Client: A glutamate sits on a strand beside a methionine-rich helix in my target, nascent polypeptide-associated complex protein. How does my nanobody meet that surface?

Target: MFGGGGMNPRKMQQMMEQMGIDVDELDATEVVISLDDGTEVVFSDPDVTKMDARGQETYQVLGDPVERDAADAIEAAPADDSDDTDDDDAIPQGDVDIVVQRASVPEDEAREALEAADGDLAAAIDHVDE

Nanobody: QVQLQESGGGLVQAGGSLRLSCAASGSILGFLVLGWYRQAPGKLRELVAAIIILDIQIYADSVKGRFTISRDNAKNTVYLQMNSLKAEDTAVYYCNAIPSLRDPDGDYWGQGTQVTVSS

Consultant: Numbering each chain sequentially, that is the target's Glu25, contacted by nanobody Leu32, Ser100, Leu101 and Arg102. All structures and binding outcomes here are computed, not measured. Swaps are in the nanobody, the partners they touch are the target's, and each mutant is compared with the parent, the best design so far.

Client: What about Gly30 to Arg and Leu32 to Lys, in CDR1?

Consultant: Gly30 grazes Leu62, while Leu32 rests on Glu25 and Thr49. The mutant comes out ahead in the prediction and becomes the parent. Lys32 keeps both contacts, adding a salt bridge to Asp47 and a hydrogen bond to Thr49; Arg30 still only grazes Leu62. Positive charge probably suits this acidic patch.

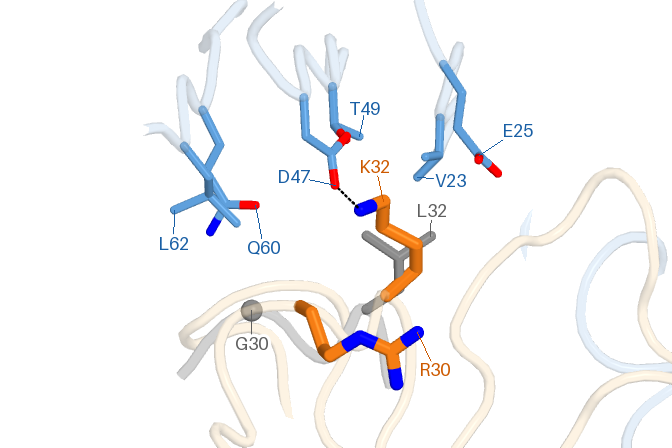
Leu32 to Lys and Gly30 to Arg near Glu25, Asp47 and Leu62, with old side chains gray, new ones orange and target residues blue. In every panel, a dashed line is a polar contact in that particular model; the text follows the consensus of the predictions, so the two can differ.

Client: Val33 to Ala, Tyr59 to Val and Arg102 to Thr?

Consultant: Val33 touches Met12, Tyr59 has no steady partner, and Arg102 holds Glu25 and forms a salt bridge with Asp27. Predicted binding is far weaker, so the parent stays. No reliable binding pose emerges, leaving the responsible swap unclear.

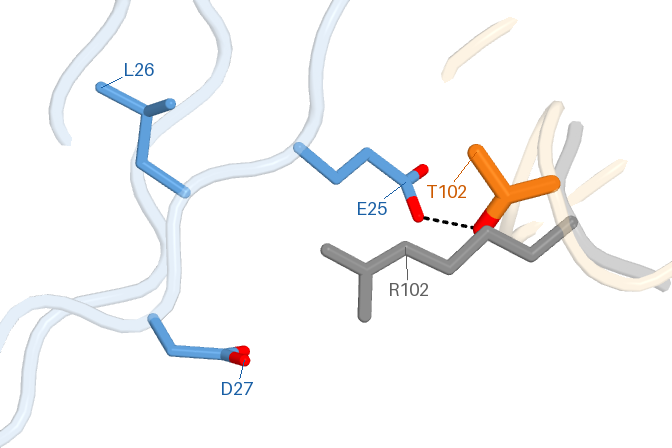
Arg102 to Thr beside Glu25 and Asp27.

Client: Ile53 to Val and Ile56 to Val in CDR2, with Pro99 to Arg in CDR3?

Consultant: Ile53 contacts Thr49, Met51 and Gln60; Ile56 contacts Ile21 and Met51; Pro99 brushes Glu25. This is predicted to improve binding, and all three carry forward. Both valines keep Met51, while Arg99 and now Arg30 form salt bridges to Asp47. Charge pairing may explain the gain, though no swap is isolated.

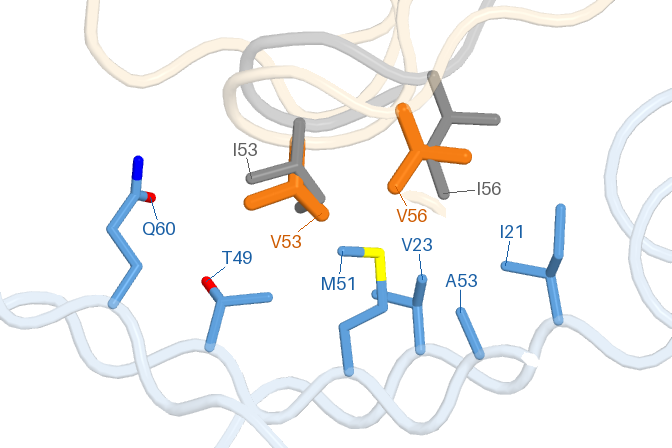
Ile53 to Val and Ile56 to Val around Ile21, Thr49 and Met51.

Client: Ile52 to Phe, Ile58 to Phe and Arg99 to Leu?

Consultant: Ile52 lies against Met16 and Ile21, Ile58 against Met19, and Arg99 pairs with Asp47. The mutant is expected to be a weaker binder and is dropped. The rings retain those hydrophobic contacts, but Leu99 finds no steady partner and nanobody Lys32 loses its hydrogen bond. The thinner polar network is a plausible cause.

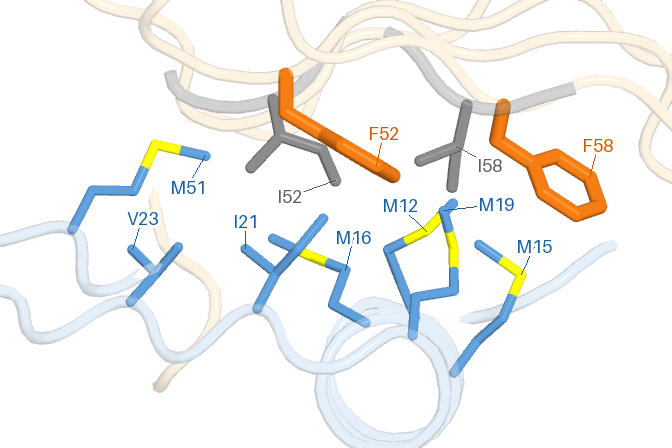
Ile52 to Phe and Ile58 to Phe near Met16, Met19 and Ile21.

Client: Leu54 to Val and Leu101 to Lys?

Consultant: Leu54 skims Gln60. Leu101 nestles among Met12, Met16 and Val23, its backbone bonded to Glu25. This pair comes out behind in the prediction, so neither is kept. Val54 settles against Gln60, and Lys101 hydrogen-bonds to Val23's backbone but leaves both methionines. A charged tip probably suits that oily hollow poorly.

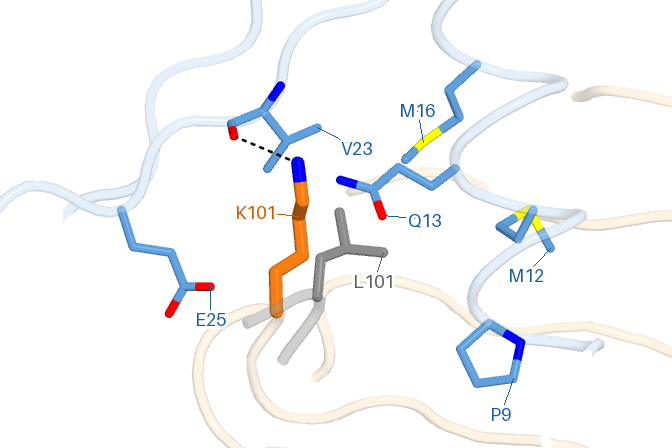
Leu101 to Lys among Met12, Met16, Val23 and Glu25.

Client: Ile52 to Phe with Asp103 to Leu?

Consultant: Ile52 has Met16 and Ile21, while Asp103 hardly reaches Pro9. The swaps are expected to reduce affinity sharply and are discarded. Phe52 adds Met51 and Leu103 stays marginal, but nanobody Ile98 and Asp107 lose Pro9. The bulky ring may shift the fit, though Leu103 could also contribute.

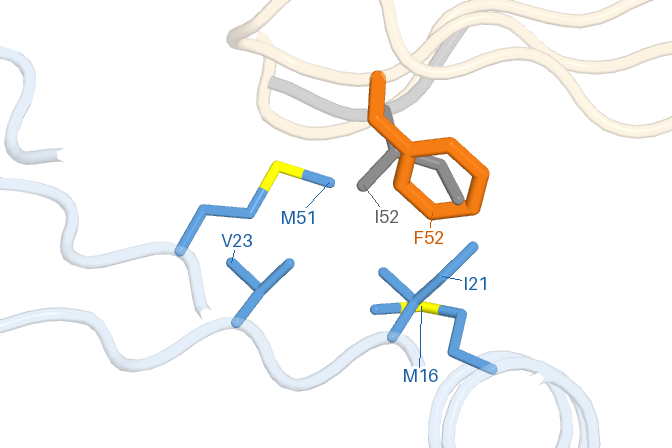
Ile52 to Phe beside Met16, Ile21 and Met51.

Client: Ile58 to Phe with Asp107 to Met?

Consultant: These touch Met19 and Pro9 respectively. Predicted binding is about the same, and the parent stands. Phe58 keeps Met19, and Met107 spreads over Met7, Asn8 and Pro9. Both positions seem tolerant.

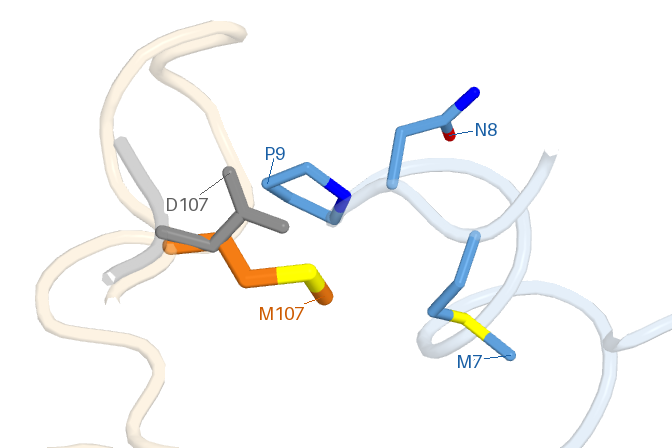
Asp107 to Met beside Met7, Asn8 and Pro9.

Client: Leu54 to Tyr, Val56 to Thr and Arg102 to Gln?

Consultant: Leu54 skims Gln60, Val56 touches Met51, and Arg102 forms salt bridges with Glu25 and Asp27. The prediction is essentially level, so the parent remains. Tyr54 and Thr56 match the old contacts, while Gln102 only brushes Glu25. Those bridges therefore look dispensable, unless the other swaps compensate.

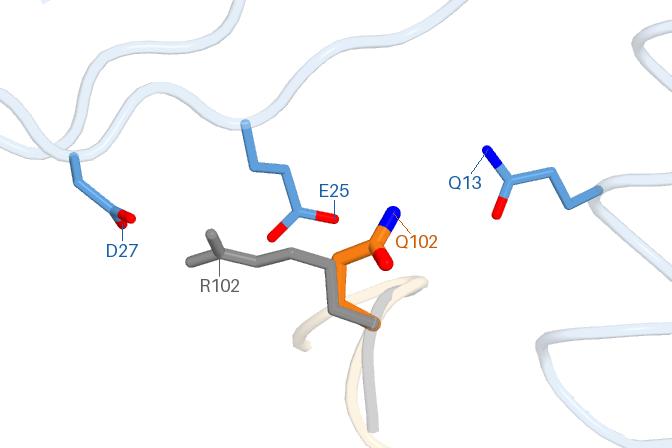
Arg102 to Gln near Glu25 and Asp27.

Client: Val56 to Tyr and Ile58 to Val?

Consultant: They currently meet Met51 and Met19 respectively. Expected affinity hardly changes, and neither is adopted. Val58 keeps Met19, while Tyr56 adds Ile21, Ala53 and a hydrogen bond to the target's Arg54. Extra contacts need not mean stronger predicted binding.

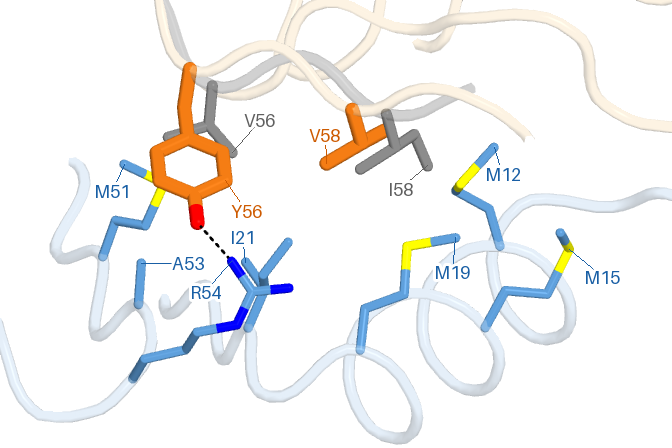
Val56 to Tyr and Ile58 to Val near Met19, Met51 and Arg54.

Client: Lys32 to Asn, Ile52 to Leu and Leu101 to Pro?

Consultant: Lys32 bonds to Asp47 and Thr49, Ile52 covers Met16 and Ile21, and Leu101 occupies its hollow, backbone bonded to Glu25. The mutant falls far behind in the prediction and is set aside. It has no trustworthy pose. Asparagine lacks lysine's charge and proline lacks a backbone NH, so several anchors may fail together.

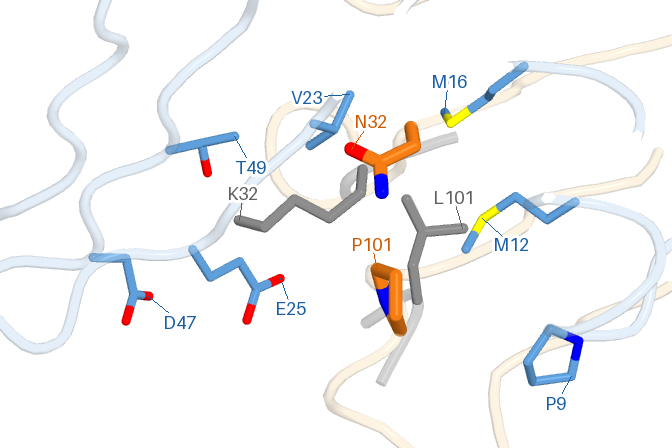
Leu101 to Pro and Lys32 to Asn near Met16, Glu25 and Asp47.

Client: Ile52 to Met, Asn96 to Phe and Asp107 to Gln?

Consultant: Ile52 meets Met16 and Ile21, Asn96 has no regular partner, and Asp107 touches Pro9. The set is predicted to impair binding and goes no further. Met52 keeps its partners, Phe96 reaches Met12, and Gln107 bonds to the backbone of Met7 and Asn8. However, CDR1 loses Leu62 and the Arg30 salt bridge, which may outweigh those additions.

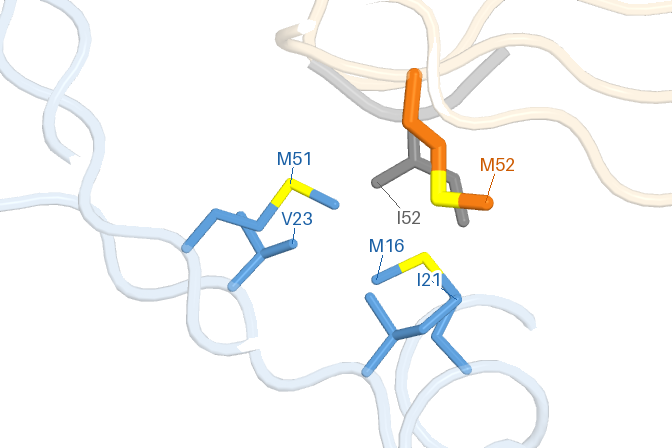
Ile52 to Met beside Met16 and Ile21.

Client: Val33 to Ile and Asp103 to Glu?

Consultant: Val33 sits on Met12, and Asp103 grazes Pro9. Predicted binding is weaker, so the parent holds. Ile33 adds Met16 and Glu103 stays peripheral, while nanobody Arg102 loses its bond to Glu25's backbone. Either enlargement might nudge CDR3, but the contacts do not settle the cause.

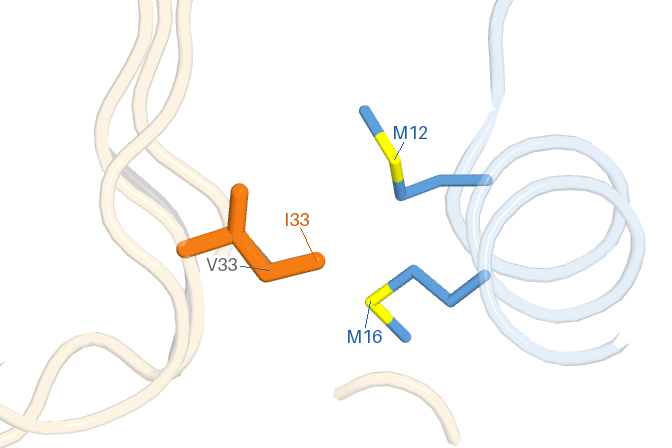
Val33 to Ile against Met12 and Met16.

Client: Leu54 to Gln, Asp55 to Thr and Asp105 to Asn?

Consultant: Leu54 and Asp55 only skim Gln60 and Met51 respectively, and Asp105 has no lasting contact. These swaps are expected to enhance affinity, making this the new parent. No new contact explains it. Removing two negative charges may ease repulsion from an acidic target.

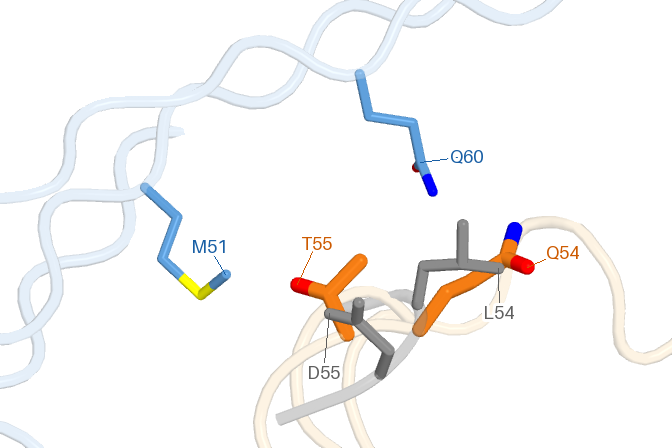
Leu54 to Gln and Asp55 to Thr near Met51 and Gln60.

Client: Val56 to Ile, Leu101 to Thr and Tyr108 to Lys?

Consultant: Val56 touches Met51, Leu101 contacts Met12, Gln13, Met16, Val23 and Glu25, and Tyr108 has no steady partner. A weaker binder is expected, so none is retained. Positions 56 and 108 behave as before. Thr101 adds a hydrogen bond to Glu25 but vacates the hollow, probably a poor trade.

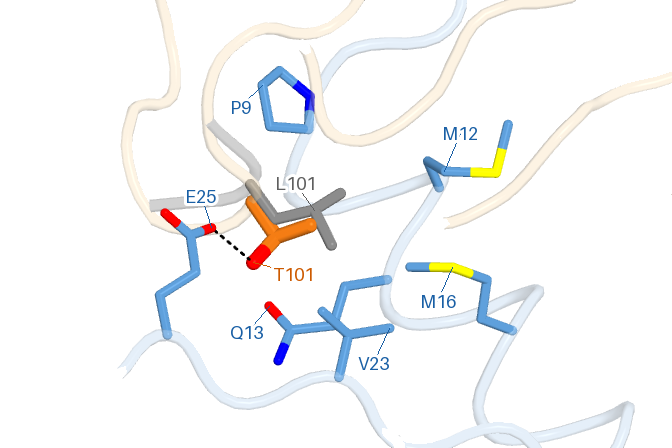
Leu101 to Thr near Met12, Met16, Val23 and Glu25.

Client: Thr55 to Ser, Leu101 to Trp and Tyr108 to Leu?

Consultant: Thr55 grazes Met51, Leu101 fills the hollow by Met16 and Val23, and Tyr108 lacks a stable contact. Predicted binding is much weaker, and the parent is unchanged. Ser55 and Leu108 gain nothing. Trp101 touches more of the target, but nanobody Arg99 loses Asp47 and Leu29 loses Leu62, suggesting an oversized ring that displaces the loops.

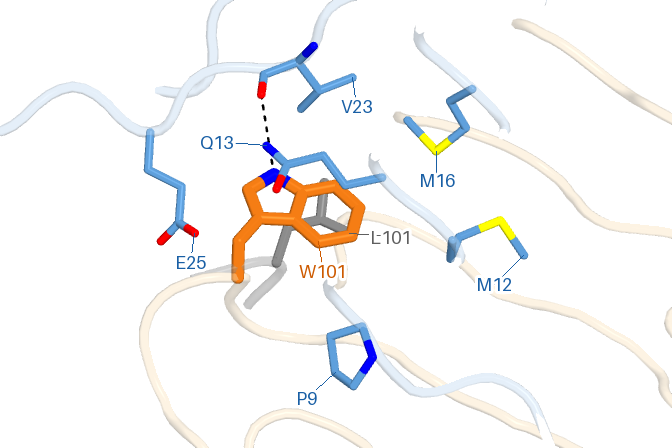
Leu101 to Trp among Pro9, Met12, Met16 and Val23.

Client: Ile98 to Tyr and Ser100 to Arg?

Consultant: Ile98 rests on Pro9 and Met12, and Ser100 hydrogen-bonds to Glu25. The mutant comes out behind in the prediction and is not kept. Tyr98 adds Met7, but Arg100 scarcely reaches Glu25, and nanobody Arg99 loses Asp47. A short hydrogen-bond donor may fit here better than a long charged one.

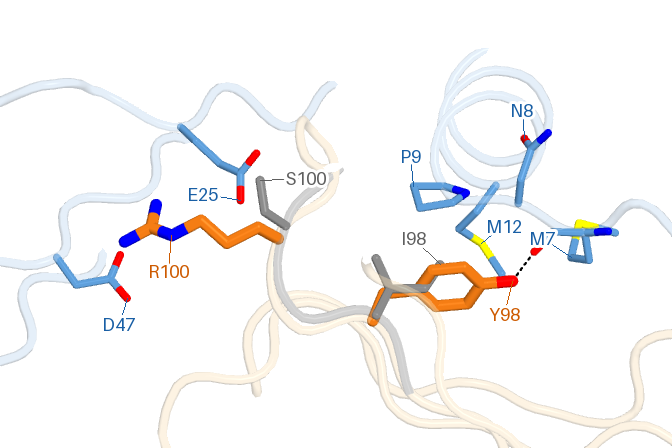
Ile98 to Tyr and Ser100 to Arg near Met7, Pro9 and Glu25.

Client: Which design is best overall?

Consultant: The one carrying Arg30, Lys32, Val53, Gln54, Thr55, Val56, Arg99 and Asn105. Its predicted binding is far stronger than the start's, with a confidently modelled interface.

Final sequence: QVQLQESGGGLVQAGGSLRLSCAASGSILRFKVLGWYRQAPGKLRELVAAIIVQTVQIYADSVKGRFTISRDNAKNTVYLQMNSLKAEDTAVYYCNAIRSLRDPNGDYWGQGTQVTVSS

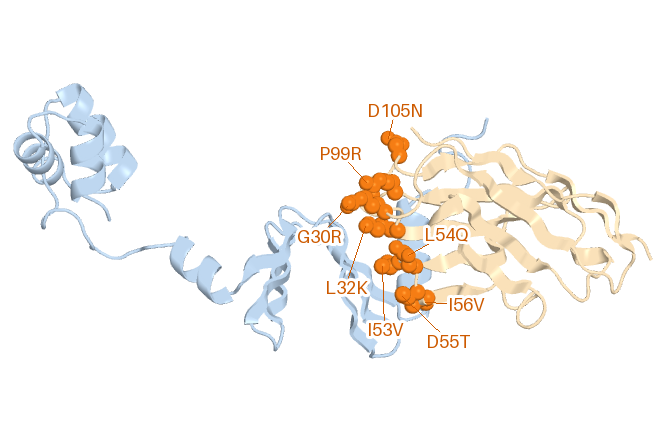
The final complex, with the target pale blue, the nanobody pale orange and side chains that differ from the start as orange spheres.

Client: So what does this target want?

Consultant: The predictions favor positive side chains at nanobody positions 30, 32 and 99 around the target's Asp47, with Ser100 and the backbone of 101 holding Glu25. They favor modest aliphatic residues against the methionine-rich face: Val33, Ile52, Val53, Ile98 and especially Leu101. Positions 56 and 58 appear flexible, and neutral residues seem preferable to aspartate at 55 and 105. Since swaps came in groups, these preferences are inferences. They argue against phenylalanine at 52, polar, bulky or proline replacements at 101, and adding contacts at the expense of the Asp47 salt bridges.